# A minibinder against the Phe56 surface of AhpF

The site considered here on the bacterial target AhpF mixes exposed hydrophobic side chains with loop backbone and charged groups. A binder has to cover the nonpolar surface while compensating any polar atoms it separates from water.

Target sequence: MIQIDVPGFGELRLSHLVMDYNGTMACDGRLIDGVEALVRKVAQDLEVHVVTADTFGRVAQAVEGLPVSLHILGRKAQDLAKKEYVTTLGTSAVVSMGNGRNDGPMLKASRLGIALVQDEGASVTTLVSADIVCKEISHALALLLNPERLVATLRT

Starting minibinder, 86 residues: SREEEIIEDLRGTLYYMEKKAHNFPAEHIEVLREAVEALEAGAGAGEVRRFLRRMRRVDVGSVKDVPNLKELIEDNLEELIRLKEQ

The predicted pose of the binder on its target:
Amino acid sequence: MIQIDVPGFGELRLSHLVMDYNGTMACDGRLIDGVEALVRKVAQDLEVHVVTADTFGRVAQAVEGLPVSLHILGRKAQDLAKKEYVTTLGTSAVVSMGNGRNDGPMLKASRLGIALVQDEGASVTTLVSADIVCKEISHALALLLNPERLVATLRT
Amino acid sequence: SREEEIIEDLRGTLYYMEKKAHNFPAEHIEVLREAVEALEAGAGAGEVRRFLRRMRRVDVGSVKDVPNLKELIEDNLEELIRLKEQ
């Protein structure tokens, strides 16, 4: 669990990290360099979840051996499916990461939403739904490893 | 190619199911295994249709791990049929 008080933003009591795969953890279908090591460190304090829809087998192979839970989204709209998934975990305990338009509802519903603007781009709707924007997944994961960065970014 | 990408995804799915075989009906794994083997051997649309029909008949009522996986596999087989008939 990550537990820290952020003046003006409130107390964070995070138990779950939920990430989309493509455009978030991966570029062109391949895990971004350094993500594996950072995910292993984050997994010491958080349950790590990877959500996917239409590339399950390739994602499953790519994250093999990582301490993550892998979840297939249903046939309904992916934006609602992602939001529904974080709701089942308890949104107050979730930090989520994404870049695509269908990540927006998940980021907004989560206690902490982090939008990523990487080589595959990011949706403006998703940026507006987030609490924090990072230029690299490594920086986003590092926020969770160095919670004082969260205080500095979010405090009033 | 698009066909090769879908076959690769089905192969990865099969690998996942085999590693967690206790979570899936044996018939579910068997049909997918046979389909992947046939696709890698160059199966045509007609053969893929037969695998799709077999997959649709699989009873997954007790599957707990990945509830939408059967539908995902069926959608991939349907797309392969469409691509092979072009």

In the starting complex, binder Thr13 and Tyr16 on helix 1, Val66 in a loop, and Leu69 and Leu72 on helix 4 surround target Phe56. Binder Asp9 hydrogen-bonds to the nearby target backbone, while binder Lys19 and Asp75 form salt bridges with target Glu64 and Arg75, respectively.

All structures and binding effects are computed rather than measured. Each trial mutates the incumbent, the best design so far, and only an improvement replaces it.

## Helix 1 and the following loop

Trial 1 makes Glu8Asp/Gly12Asn in helix 1, where binder Glu8 grazes target Arg58 and binder Gly12 lies just within reach of target Gly57 and Gln61. This form is predicted to grip the target less tightly. It has no reliable pose, so crowding by the new side chain at position 12 is only a conjecture.

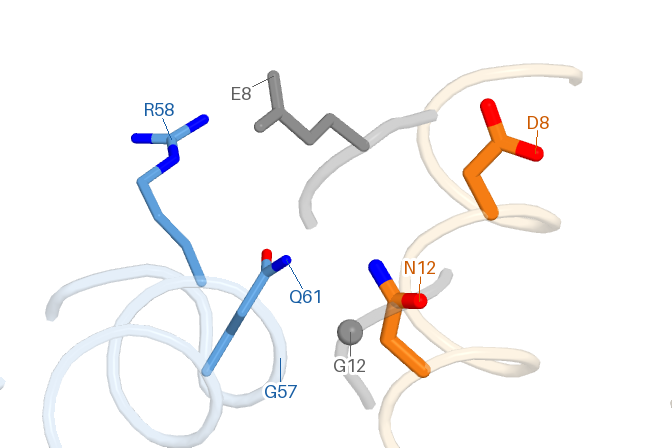
Glu8Asp/Gly12Asn, with old side chains in gray, new ones in orange, and target Gly57, Arg58 and Gln61 in blue. In every panel, a dashed line is a polar contact in that particular model; a bond that most other predictions lack is treated as absent in the text.

Trial 2 makes Asn23Leu at a binder loop position without steady target contact. The mutation is expected to render the binder more potent at binding, and it is carried forward. Leu23 makes no steady contact either. Elsewhere, binder Asp65 gains hydrogen bonds to target His71 and the Ile72 backbone, while binder Val66 loses its packing on target Phe56 and Ile72. The effect may be indirect, but the contacts do not explain it.

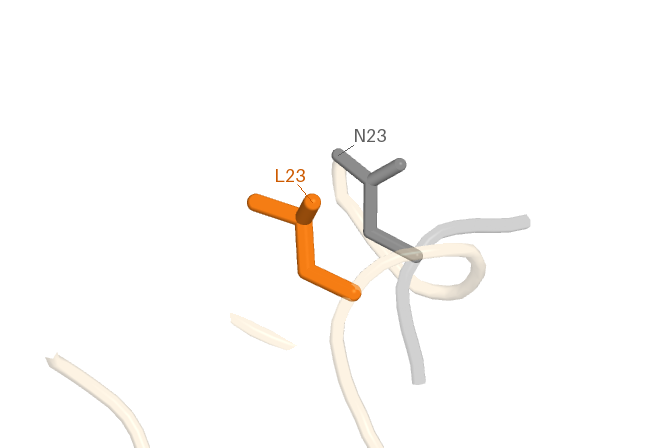
Asn23Leu, with no target residue near enough to be drawn.

Trial 3 makes Tyr15Glu/Pro25Ser. Binder Tyr15 lies against target Glu64 and hydrogen-bonds to it, whereas loop residue Pro25 has no steady partner. The predicted effect is lower affinity. Binder Glu15 bonds to target Gln61 instead, and the new contacts of binder Asp65 disappear. A carboxylate near target Glu64 may be repelled, although the loop mutation could also contribute.

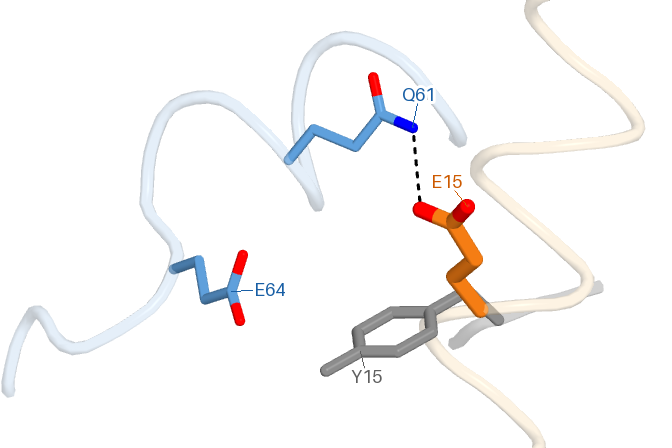
Tyr15Glu beside target Gln61 and Glu64.

## The faces of helices 1 and 4

Trial 4 makes Asp9Glu/Tyr16Gln. Binder Asp9 touches target Thr55 and hydrogen-bonds to the backbone of Phe56, Gly57 and Arg58, while binder Tyr16 rests on target Phe56, Ala60 and Leu70. The modelled grip is far weaker, and no dependable pose emerges. A polar and a nonpolar contact change together, so either could be responsible.

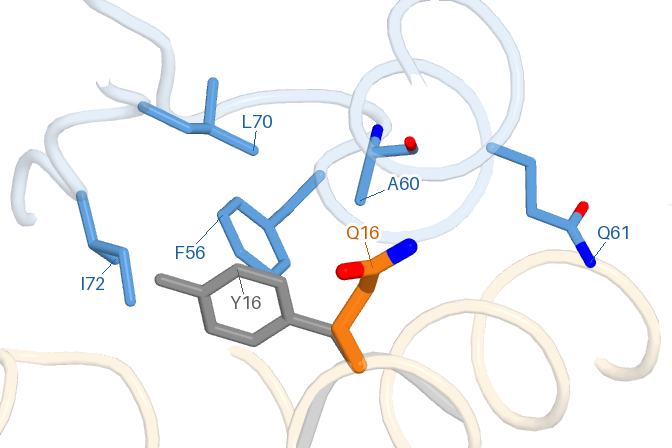
Tyr16Gln laid onto the incumbent's pose, near target Phe56, Ala60 and Leu70.

Trial 5 makes Tyr16Asp/Asp75Arg, replacing the same ring and the helix 4 aspartate that pairs with target Arg75. The mutations are predicted to render the binder far less potent at binding. The variant cannot be placed with confidence. Plausibly, one mutation puts a charge on a hydrophobic patch while the other turns attraction into repulsion.

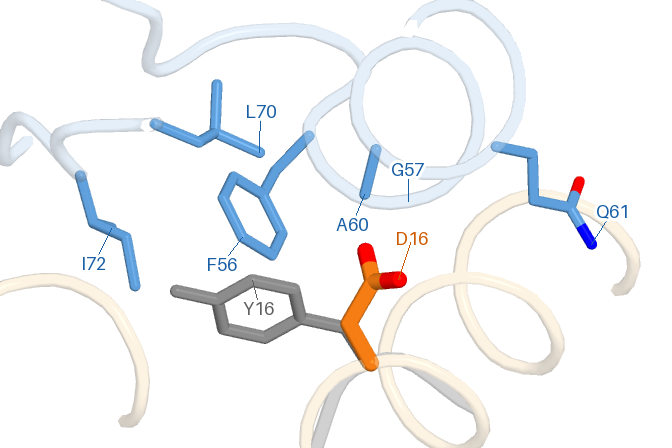
Tyr16Asp superimposed on the incumbent's pose, near target Phe56, Ala60 and Leu70.

Trial 6 makes Leu72Phe/Asp75Tyr on helix 4. In the incumbent, Leu72 touches target Ala53 and Arg75, and binder Asp75 pairs with that arginine. Computed affinity stays about the same, so the incumbent stands. Binder Phe72 reaches target Asp54, Phe56 and Ile72, and binder Tyr75 lies against target Arg75. Added packing may offset the loss of the salt bridge and of the hydrogen bonds from binder Asp65.

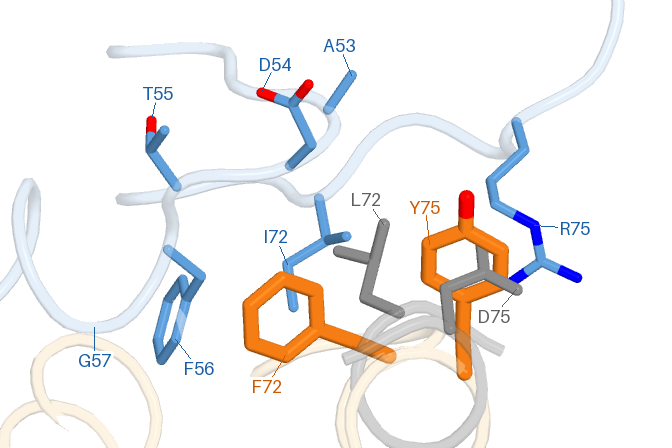
Leu72Phe/Asp75Tyr with target Asp54, Phe56, Ile72 and Arg75.

Trial 7 makes Tyr16Gln alone, replacing the ring that covers target Phe56, Ala60 and Leu70. This form is predicted to grip far less tightly, and it lacks a reliable pose. The loss belongs to position 16, probably because a flexible polar amide cannot supply the broad nonpolar face of tyrosine.

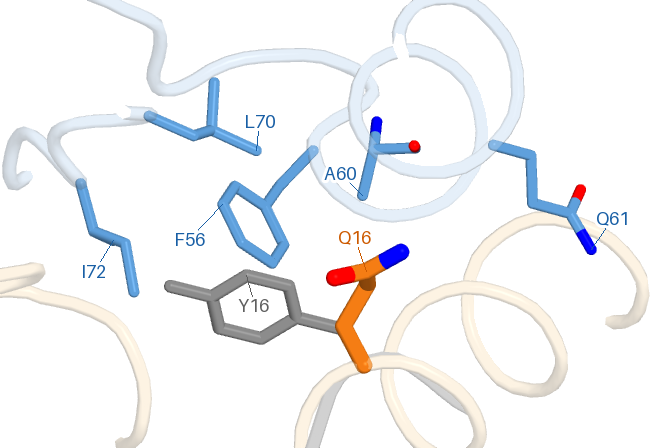
Tyr16Gln placed on the incumbent's pose, beside target Phe56, Ala60 and Leu70.

## The edge at target Gln61 and Glu64

Trial 8 makes Tyr15Leu/Lys20Arg. Binder Tyr15 contacts target Glu64, and binder Lys20, in the loop after helix 1, has no steady partner. The pair is expected to make the binder more potent at binding, and both mutations join the incumbent. Leu15 only brushes target Gln61, but binder Arg20 forms a salt bridge with target Glu64, against which binder Lys19 now also packs. The ion pair may serve this acidic edge better than the tyrosine did, though neither mutation is tested alone.

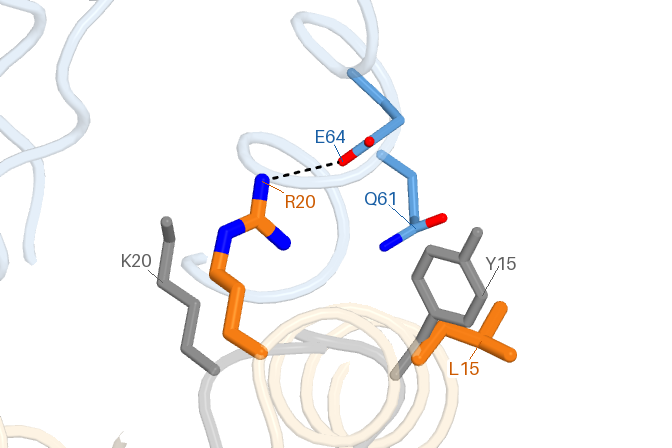
Tyr15Leu/Lys20Arg with target Gln61 and Glu64.

Trial 9 makes Leu15Phe/Asp65Leu. Binder Leu15 lightly touches target Gln61, and binder loop residue Asp65 now has no persistent contact. In the prediction, the pair lowers affinity. Phe15 rests against target Glu64, while Leu65 finds no partner. The contacts give no clear reason, although exposing more hydrophobic surface could be costly.

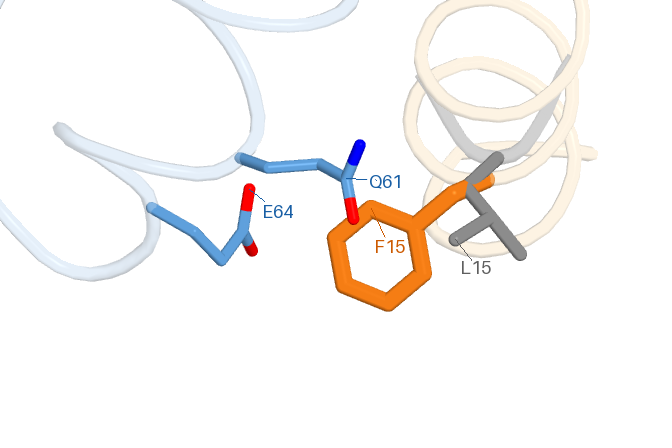
Leu15Phe near target Gln61 and Glu64.

Trial 10 makes Gly12Gln/Arg20Lys, changing the glycine beside target Gly57 and Gln61 and the arginine paired with target Glu64. This form has a weaker predicted grip. Binder Gln12 packs against target Gly57 and Gln61, but binder Lys20 does not keep the salt bridge, and binder Glu8 loses its packing on target Arg58. The missing ion pair or the added bulk at position 12 could account for the decline.

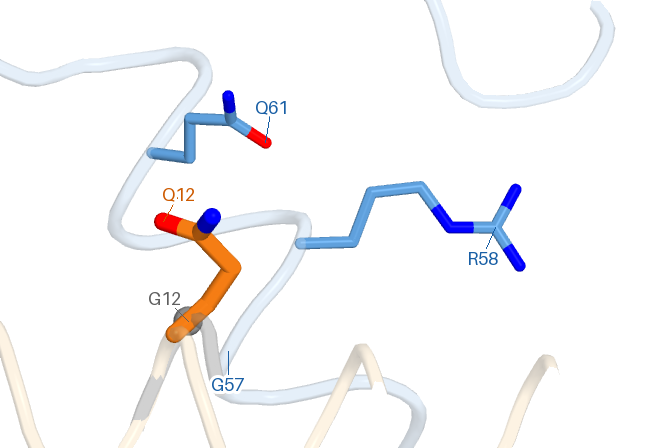
Gly12Gln with target Gly57, Arg58 and Gln61.

## Around the target loop from Ala53 to Phe56

Trial 11 makes Asp9Glu alone. Binder Asp9 sits against target Thr55 and Gly57 and bonds to the backbone of Gly57 and Arg58. The mutation is predicted to leave the binder far less potent at binding. Yet Glu9 keeps those bonds, adds one to the target Phe56 backbone and pairs with target Arg58, so the contacts do not explain the loss. The extra methylene may impose strain or cost more flexibility on binding.

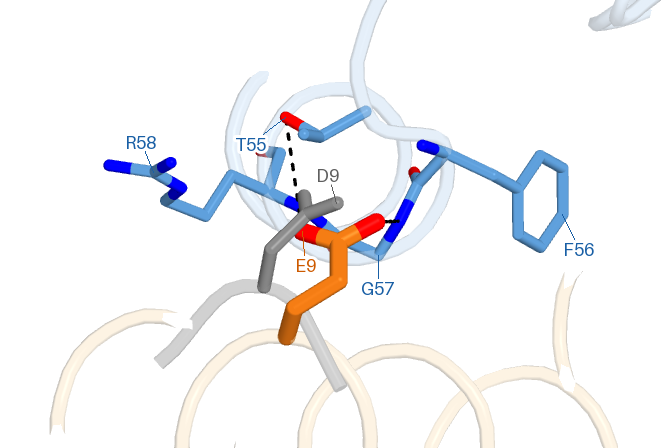
Asp9Glu with target Thr55, Phe56, Gly57 and Arg58.

Trial 12 makes Tyr16Ala/Lys19His. Binder Tyr16 covers target Phe56, Ala60 and Leu70, and binder Lys19 pairs with target Glu64. The computed effect is a large drop in affinity, with no trustworthy pose. Alanine probably leaves the hydrophobic patch uncovered, and the shorter, mostly neutral histidine may also forfeit the salt bridge.

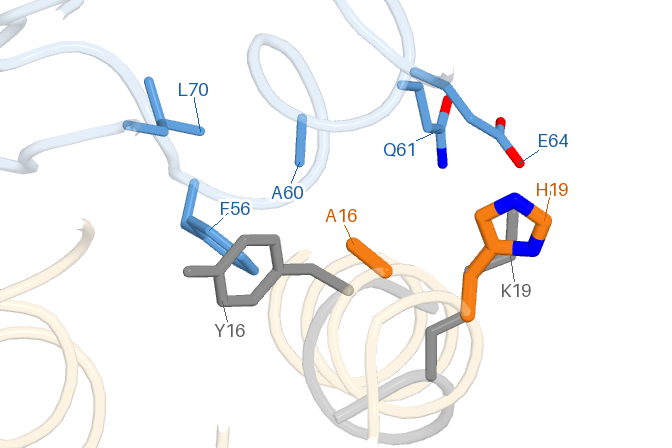
Tyr16Ala/Lys19His laid onto the incumbent's pose, with target Phe56, Ala60, Glu64 and Leu70.

Trial 13 makes Arg20Tyr/Asn76Tyr. Binder Arg20 pairs with target Glu64, while Asn76 on binder helix 4 has no steady contact. This form is modelled to grip far less tightly. Tyr76 hydrogen-bonds to the target Thr55 backbone, but Tyr20 has no lasting partner. Losing the salt bridge may outweigh the new bond, or the bulky ring at position 76 may itself fit poorly.

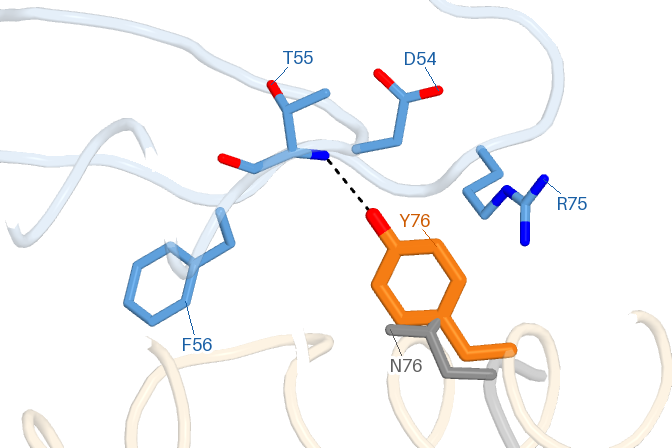
Asn76Tyr beside target Asp54, Thr55, Phe56 and Arg75.

Trial 14 makes Asp9Gln/Asp65Gln, replacing the aspartate bonded to the target Gly57 and Arg58 backbone and a loop aspartate without steady contact. The pair is expected to render the binder far less potent at binding, and the pose is uncertain. Together with Asp9Glu, this suggests that the target backbone prefers a short carboxylate, although position 65 may contribute.

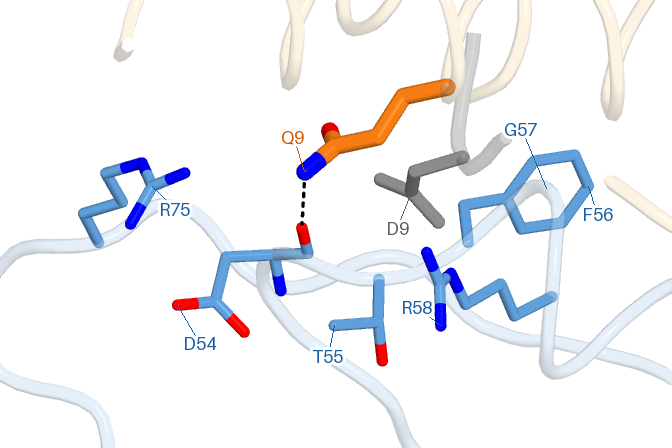
Asp9Gln superimposed on the incumbent's pose, near target Thr55, Phe56, Gly57 and Arg58.

Trial 15 makes Arg50Glu/Asn76Gln on binder helices 3 and 4, where neither old residue steadily touches the target. The pair raises predicted affinity and is carried forward. Gln76 skims target Asp54 and Thr55, while Glu50 remains without a partner. Binder Thr13 gains a hydrogen bond to the target Gly57 backbone, and binder Leu72 now meets target Asp54. The binder may sit more closely against this loop, but neither mutation can be credited separately.

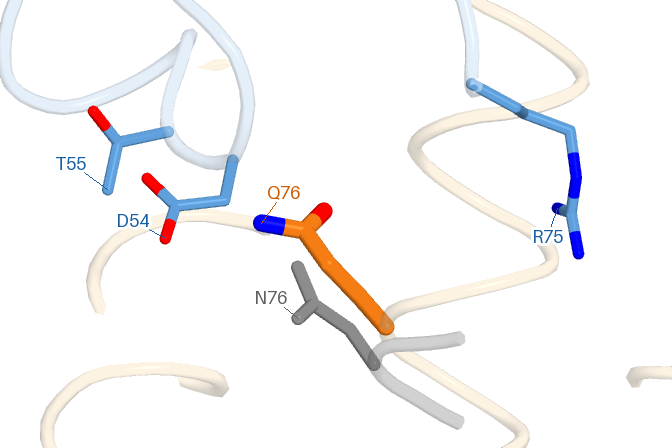
Asn76Gln with target Asp54, Thr55 and Arg75.

## Helix 1 along target Phe56 to Gln61

Trial 16 makes Glu5Asp/Tyr16Leu. Binder Glu5 grazes target Arg58, and binder Tyr16 rests on target Phe56 and Ala60. The predicted grip is far weaker. Asp5 forms a salt bridge with target Arg58, and Leu16 keeps both of the tyrosine's partners. However, binder Asp9 loses its bond to the target Phe56 backbone, and binder Arg20 loses its salt bridge. The smaller leucine may seat the helix differently, though its effect is not isolated.

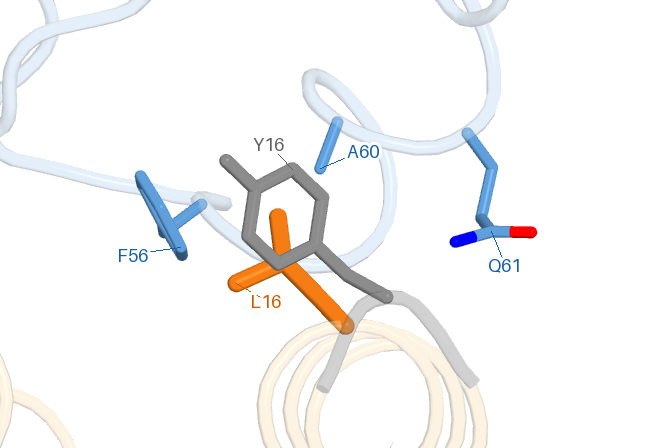
Tyr16Leu with target Phe56, Ala60 and Gln61.

Trial 17 makes Thr13Gln/Leu15Asp. Binder Thr13 touches target Phe56 and bonds to the Gly57 backbone, while binder Leu15 lies against target Gln61. The pair is computed to make the binder far less potent at binding. Gln13 keeps the threonine's contacts and Asp15 bonds to target Gln61, but binder Asp9 and Gly12 each lose a hydrogen bond, and binder Leu72 leaves target Phe56. A longer residue at position 13 may displace its neighbours, and an acid at position 15 may again suit the Glu64 edge of the target poorly.

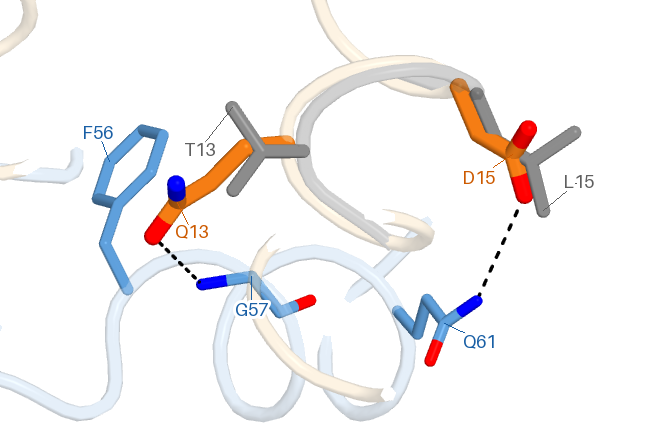
Thr13Gln/Leu15Asp near target Phe56, Gly57 and Gln61.

Trial 18 makes Glu8Ala/Thr13Met, changing the glutamate that lies against target Arg58 and the threonine that meets target Phe56 and Gly57. The pair sharply lowers predicted affinity. Both new side chains make only glancing contact, and binder Asp9 and Val66 lose their contacts with target Phe56. Methionine lacks the threonine hydroxyl and may be too long here, although reduced packing at position 8 could also matter.

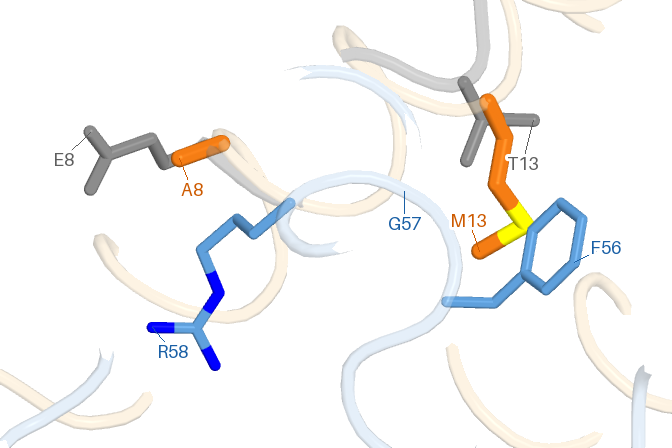
Glu8Ala/Thr13Met with target Phe56, Gly57 and Arg58.

## The whole interface

The best design comes from trial 15 and carries Tyr15Leu/Lys20Arg/Asn23Leu/Arg50Glu/Asn76Gln. It is predicted to bind far better than the starting design, and its interface is modelled with confidence.

Final sequence: SREEEIIEDLRGTLLYMEKRAHLFPAEHIEVLREAVEALEAGAGAGEVREFLRRMRRVDVGSVKDVPNLKELIEDQLEELIRLKEQ

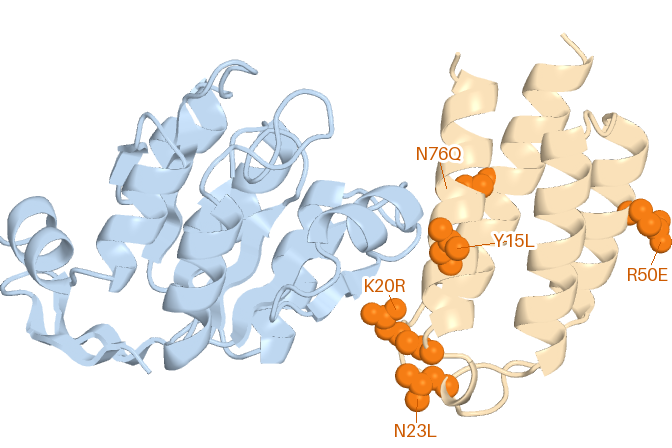
The final complex, with the target in pale blue, the binder in pale orange, and side chains that differ from the start as orange spheres.

The predictions favor keeping the central contacts of binder helix 1. Position 9 calls for a short carboxylate against the backbone of target Phe56, Gly57 and Arg58, and position 16 for tyrosine over target Phe56 and Ala60. Single mutations support both preferences. Paired mutations suggest, less firmly, glycine at position 12 and a compact threonine at position 13. Hydrophobic binder residues Val66, Leu69 and Leu72 complete the cover over target Phe56 and Ile72, although the first two are never varied.

At the margins, the predictions favor binder Arg20 facing target Glu64, together with Leu15, and binder Gln76 near target Asp54 and Thr55, together with Glu50. Binder Leu23 is favored despite having no steady contact. Binder Asp75 pairs with target Arg75, but tyrosine is tolerated there alongside binder Phe72.

The predictions argue against lengthening binder Asp9 or replacing Tyr16 with a smaller residue. More tentatively, they disfavor long side chains at position 13, acids at position 15, and giving up the salt bridge at position 20.